# Minibinder variants against a short-chain dehydrogenase

The target is a short-chain dehydrogenase from Actinomycetes.

Target sequence: MRVLITGGAKELGRAFSEAVGAQGHRLVITGRDERALACAGRELTARGIDVETHVADLGDPHATPKLIESLGPVDVLVNNGALGGPVGPTWEVDENEWWRTFEVNLRGLAFATNAAIRTMTSGRIVNVVSNAGVHRWPLLSAYSVSKAAVLKLGENLAVELKHRPIAVLSYDPGMVDVGLMGRGCRTTPADDHGQRVARWAKSQREQGRFTPVEQSARVLARIVDGEFDDRSGGLVTADD

Starting binder: SDEEAEKELNEAVKRFEADPGSEKAFEDMIEAFQAFAKTLSNDEAQEVLILLIDIYDKGQDKLAQ

A model of the two together, with the target as the first chain:
């Protein structure tokens, strides 16, 4: 199958690209960072994965739709590309950065999804979401509200698509430590503060607070294969 | 100091985990996070907050049983 993964060059998206590609699918991966895409493309190709890389910014509402139109039909769209948004009380954060989070996480996702559905004969849409869209998540309101909006979009699209062979699944990959994934593609080393956060995160990991990245990627690859199509409009987690 | 803020965050996390139904324990954990995050970049602050939210979610799951 041809599988398009937004944000597929870095971190969790890179682990998804590796897992999906290892199943023999043809990958198209997008992102904003041309260097990271080129590096990911080389490393995935070195693993024997059929991959194309394309620079497309989800913040530009036309970039991903135009790419999809030029590629022709994809069998699976994995909407993984997202911003975490500004941290702080909602009324104190930069309002432009707050809104830009929606431009990427909601509008970018929705317009890519629309373009994919218009050309897709059969297949599935996979929206990477978070418990932030379900539970209270203070100090990260642009992220959490955008993920709640994506969850609702997926529910409604599944109803609208009920007579077409297209499933729409939301996927919560869990709390994944991606520090080891894509390290060869990094351009900036951690400073002293980054080392403090890494040490603090390590202590939390030792208390069993992270989802293993391989587990998260394996469940995503099973969704791509269609194992959860009977749950269209629903939520799949890394524990499934 | 940075070390004091980290210690206070770890202590606030333990208090929340011991009593996840306490709104005060939740509020104290958020306040301790803000103090710890004063010297962090936005990306670093996101990473810490995401871990705290997992702790919060697990506390809510216990209450919902």

All structures and effects on binding here are computed predictions, not measurements.

## Asp57 to Ser

Binder Asp57, in helix 3, hydrogen-bonds to target Asn131 and touches His135. If you try Ser here, what outcome do you anticipate?

Result: A predicted improvement, and this variant becomes the parent sequence. Ser57 still touches both residues, while binder Asp54 takes over the bond to Asn131. A small, neutral side chain probably fits more easily.

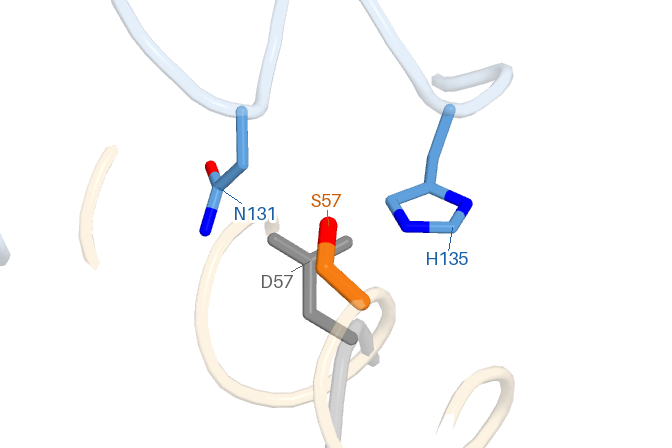
Asp57 to Ser beside target Asn131 and His135, with the old side chain gray, the new one orange and target residues blue. Dashes in these pictures mark polar contacts in a single prediction; some don't hold up in repeat predictions, and the text doesn't count them.

## Glu44 to Arg

In helix 3, binder Glu44 touches target His193 and Val197 and hydrogen-bonds to the Gly194 backbone. How does an Arg variant compare with the parent sequence in predicted affinity?

Result: It falls short. Arg44 touches Gly194 and Val197 without the hydrogen bond. Its length and positive charge may suit this backbone poorly.

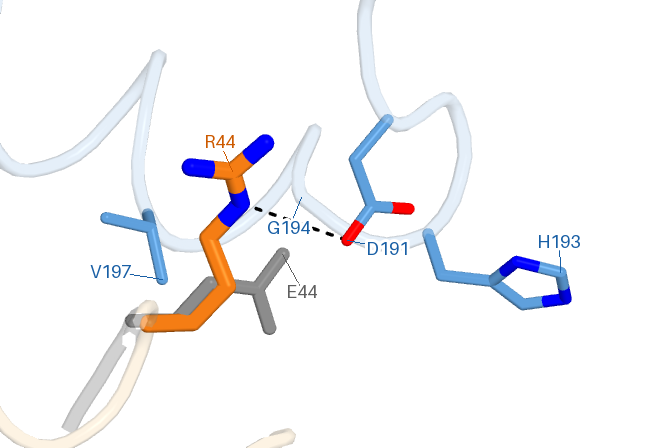
Glu44 to Arg, with target His193, Gly194 and Val197.

## Glu23 to Arg

Binder Glu23, in helix 2, forms a salt bridge with target Arg136. What's the likely effect of Arg here?

Result: Likely a large loss in binding. Arg23 makes no lasting target contact, and binder Phe26 also loses touch with Arg136. Repulsion between like charges presumably replaces the attraction.

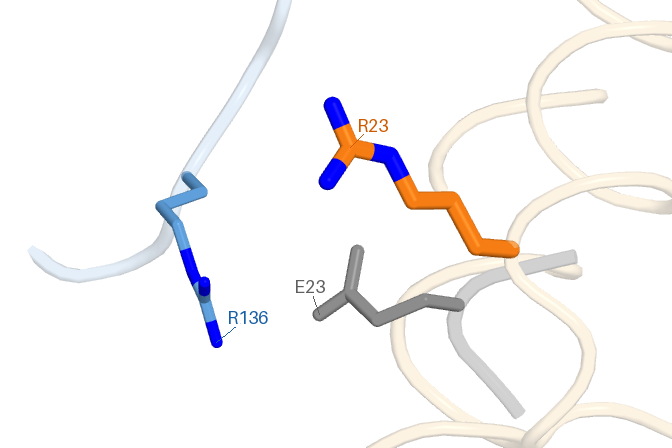
Glu23 to Arg, with target Arg136.

## Val13 to Trp

Binder Val13, in helix 1, only grazes target Arg209. Is Trp expected to make the binder stick better?

Result: No, predicted binding worsens. Trp13 rests against Arg209, but binder Phe26 and Met29 lose contact with target Trp137. The bulky ring may shift how the binder sits.

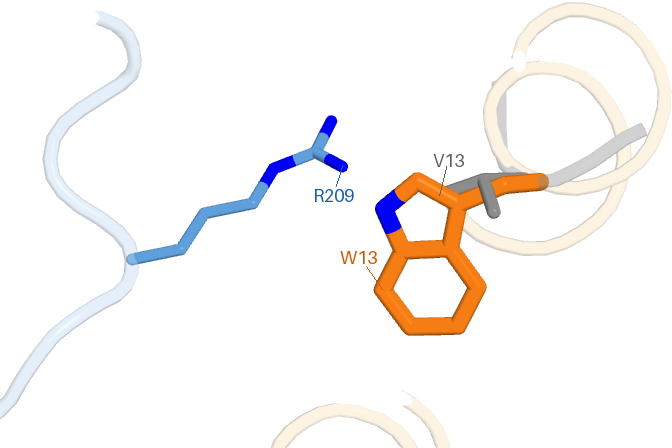
Val13 to Trp, with target Arg209.

## Tyr56 to Met

Binder Tyr56, in helix 3, lies against target His135, Arg136 and Trp137, hydrogen-bonding to Arg136. What happens when the binder carries Met instead?

Result: Modelled binding deteriorates. Met56 only brushes target Arg136 and Pro138, suggesting that a flexible chain cannot replace tyrosine's broad ring and hydrogen bond.

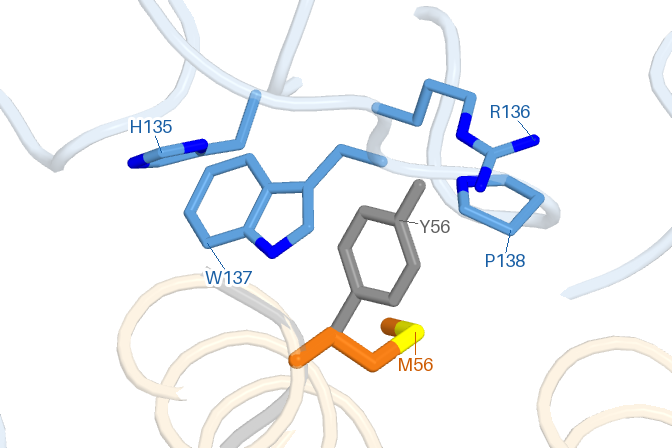
Tyr56 to Met, with target His135, Arg136, Trp137 and Pro138.

## Glu23 to Trp

In the parent sequence, Glu23 pairs with target Arg136. What would you anticipate from Trp here?

Result: A predicted decline. Trp23 leans on Arg136 but cannot form the salt bridge. It adds no repelling charge, which may explain why it costs less than Arg.

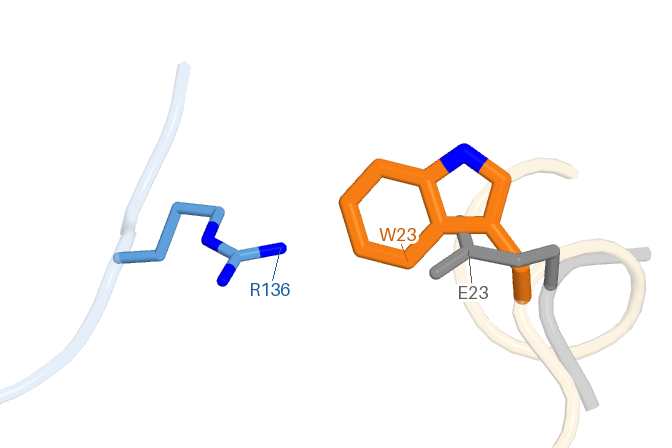
Glu23 to Trp, with target Arg136.

## Gln46 to Asn

Binder Gln46, in helix 3, touches Gly84 and Val87 in a target loop and hydrogen-bonds to the Gly85 backbone. How does Asn compare in computed affinity?

Result: It closely matches the parent sequence and is not kept. Asn46 retains these contacts and adds a bond to the Gly84 backbone. Either amide apparently reaches the loop.

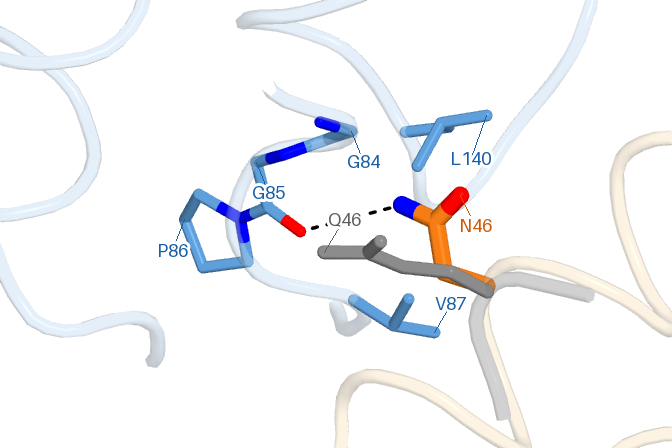
Gln46 to Asn, with target Gly84, Gly85 and Val87.

## Glu47 to Phe

Binder Glu47, in helix 3, scarcely reaches target Met175 and Val197. What is Phe likely to do?

Result: A gain in binding is predicted, and the mutation joins the parent sequence. Phe47 nestles among target Met175, Leu180, Val197, Ala201 and Phe210. The ring probably fills a hydrophobic pocket that suits a carboxylate poorly.

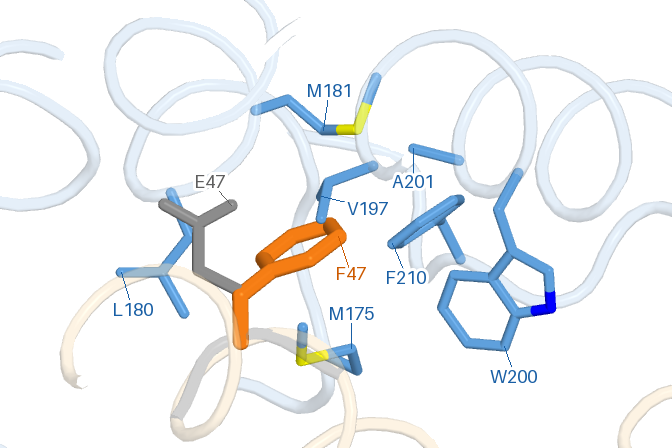
Glu47 to Phe, with target Met175, Leu180, Val197, Ala201 and Phe210.

## Ser57 to Tyr

Binder Ser57 sits against target Asn131 and His135. Does Tyr tighten predicted binding?

Result: No, it makes it far worse. Tyr57 keeps only His135, and binder Phe26 and Tyr56 no longer rest against target Arg136. As with Asp, this suggests that space here is limited.

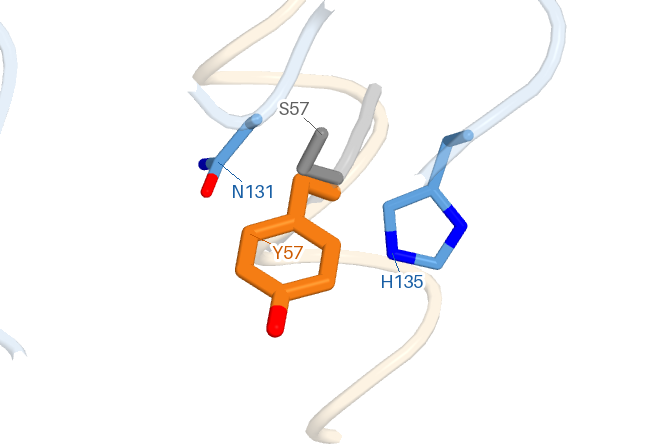
Ser57 to Tyr, with target Asn131 and His135.

## Glu44 to Gln

Binder Glu44 bonds to the target's Gly194 backbone and touches Val197. What happens to binding with Gln in its place?

Result: Predicted binding stays about level, so Glu remains. Gln44 loses the backbone bond but hydrogen-bonds to target Asp191 and touches His193 and Val197. The negative charge seems dispensable, so Arg's penalty more plausibly reflects bulk or positive charge.

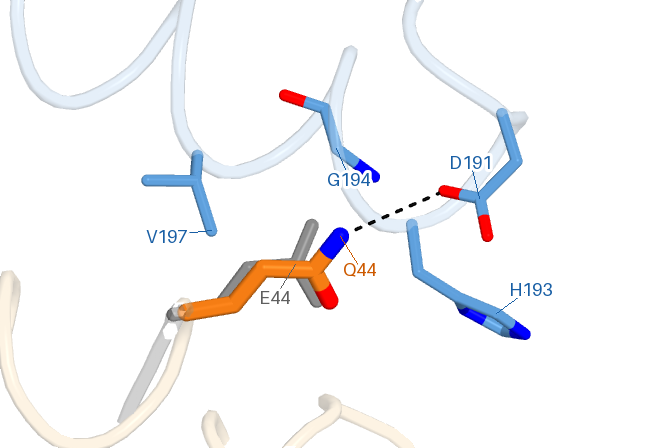
Glu44 to Gln, with target Asp191, His193, Gly194 and Val197.

## Asp2 to Ser

Early in helix 1, binder Asp2 forms a salt bridge with target Arg196. What's the likely effect of Ser?

Result: A loss in computed binding. Ser2 hardly reaches Arg196, and binder Phe36 loses its contacts with that arginine. The charge pair may hold Arg196 in position.

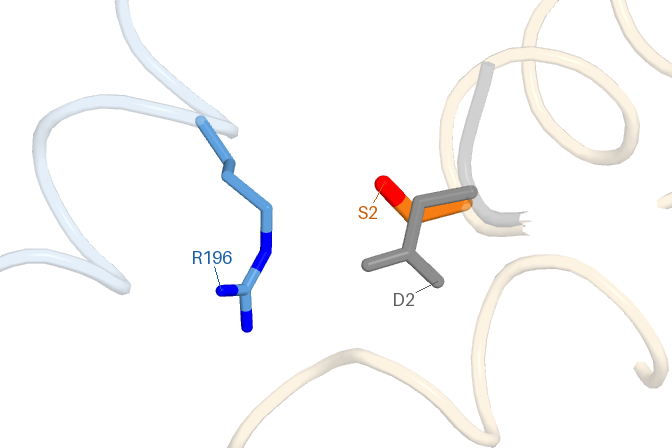
Asp2 to Ser, with target Arg196.

## Lys58 to Trp

Binder Lys58, in helix 3, makes only glancing contact with target Arg209. Would you expect Trp to strengthen binding?

Result: No, predicted binding is far weaker. Trp58 finds no stable partner on the target. Other binder residues gain interactions, so the contacts do not explain the drop.

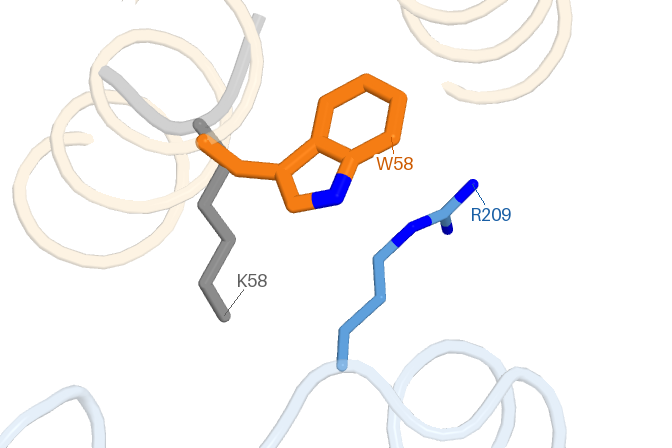
Lys58 to Trp, with target Arg209.

## Ala45 to Trp

Binder Ala45, in helix 3, rests against target Val87. What happens when it becomes Trp?

Result: Modelled binding deteriorates sharply. The predicted arrangement is too uncertain to assign new contacts. Possibly the target loop leaves room for a methyl group but not a large ring.

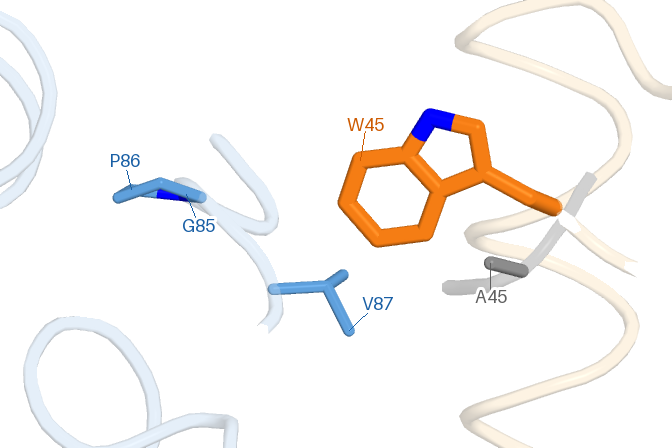
Ala45 to Trp, with target Gly85, Pro86 and Val87.

## Phe47 to Arg

Binder Phe47 occupies the pocket around target Met175, Val197 and Phe210. If you try Arg, what do you anticipate?

Result: A decline in predicted binding. Arg47 gives up the pocket contacts and forms a salt bridge with target Glu11, which apparently cannot repay the lost hydrophobic burial.

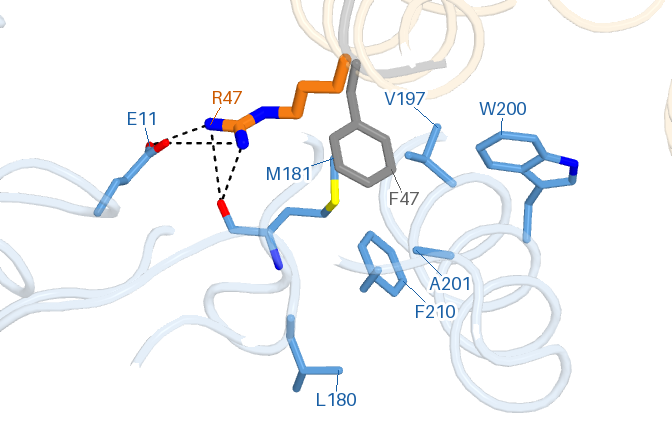
Phe47 to Arg, with target Glu11, Leu180, Val197, Ala201 and Phe210.

## Ile53 to Leu

Binder Ile53, in helix 3, touches target Ala132 and Trp137. How does a Leu variant compare in predicted affinity?

Result: It far outperforms the parent sequence and replaces it. Leu53 lies against target Trp137 and Pro138. Trp137 gains contact with binder Ile50 and a hydrogen bond from Ser57, while parting from binder Phe26, Met29 and Leu49. Leucine branches farther from the backbone, which may suit both this loop and the binder's helix.

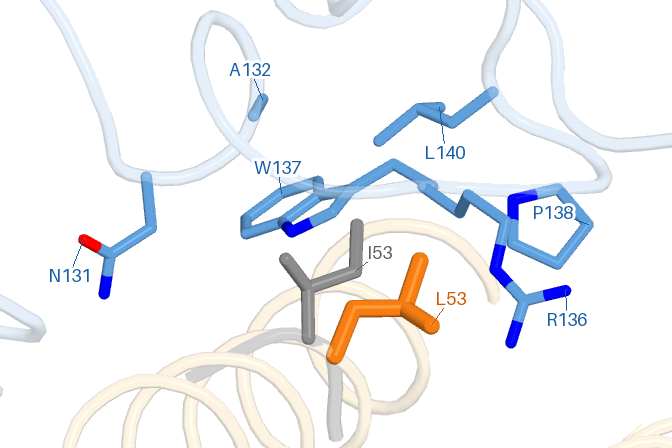
Ile53 to Leu, with target Ala132, Trp137 and Pro138.

## Leu53 to Val

Binder Leu53 meets target Trp137 and Pro138. What effect is Val likely to have?

Result: A predicted loss, so Leu stays. Val53 touches target Asn131, Ala132 and Trp137 but misses Pro138, and binder Ser57 loses its bond to Trp137. Like Ile, Val branches close to the backbone, a shape that seems to fit less well.

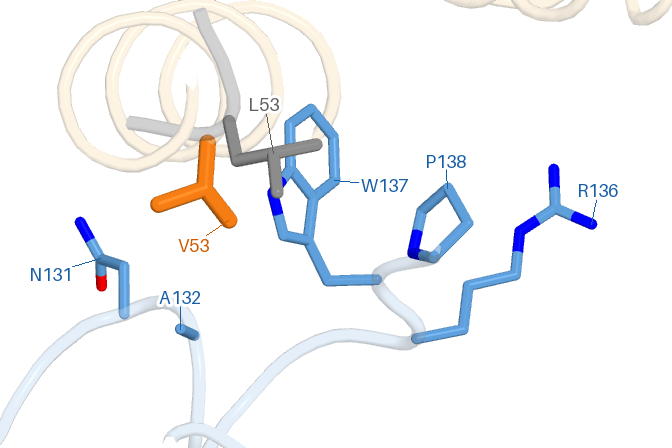
Leu53 to Val, with target Asn131, Ala132, Trp137 and Pro138.

## The resulting design

The best design combines Asp57 to Ser, Glu47 to Phe and Ile53 to Leu. It is predicted to bind far better than the start, with a confidently modelled interface.

Final sequence: SDEEAEKELNEAVKRFEADPGSEKAFEDMIEAFQAFAKTLSNDEAQFVLILLLDIYSKGQDKLAQ

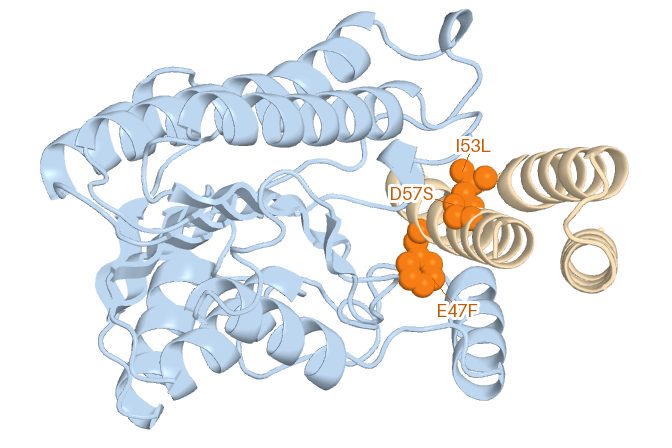
The whole complex, with the target pale blue, the binder pale orange and side chains that differ from the start as orange spheres.

## What does this target want from a binder?

The predictions favor well-fitted hydrophobic side chains on binder helix 3: Phe47 in the pocket by target Met175 and Phe210, and Leu53 against target Trp137 and Pro138. They also favor Tyr at binder position 56, small residues at 45 and 57, and acidic residues at 2 and 23, facing target Arg196 and Arg136 respectively. Binder position 44 accepts Glu or Gln, and 46 accepts Gln or Asn.

In the binder, the predictions argue against Arg at 23 or 44, charged residues at 47, Ile or Val at 53, and large rings at 13, 23, 45, 57 or 58.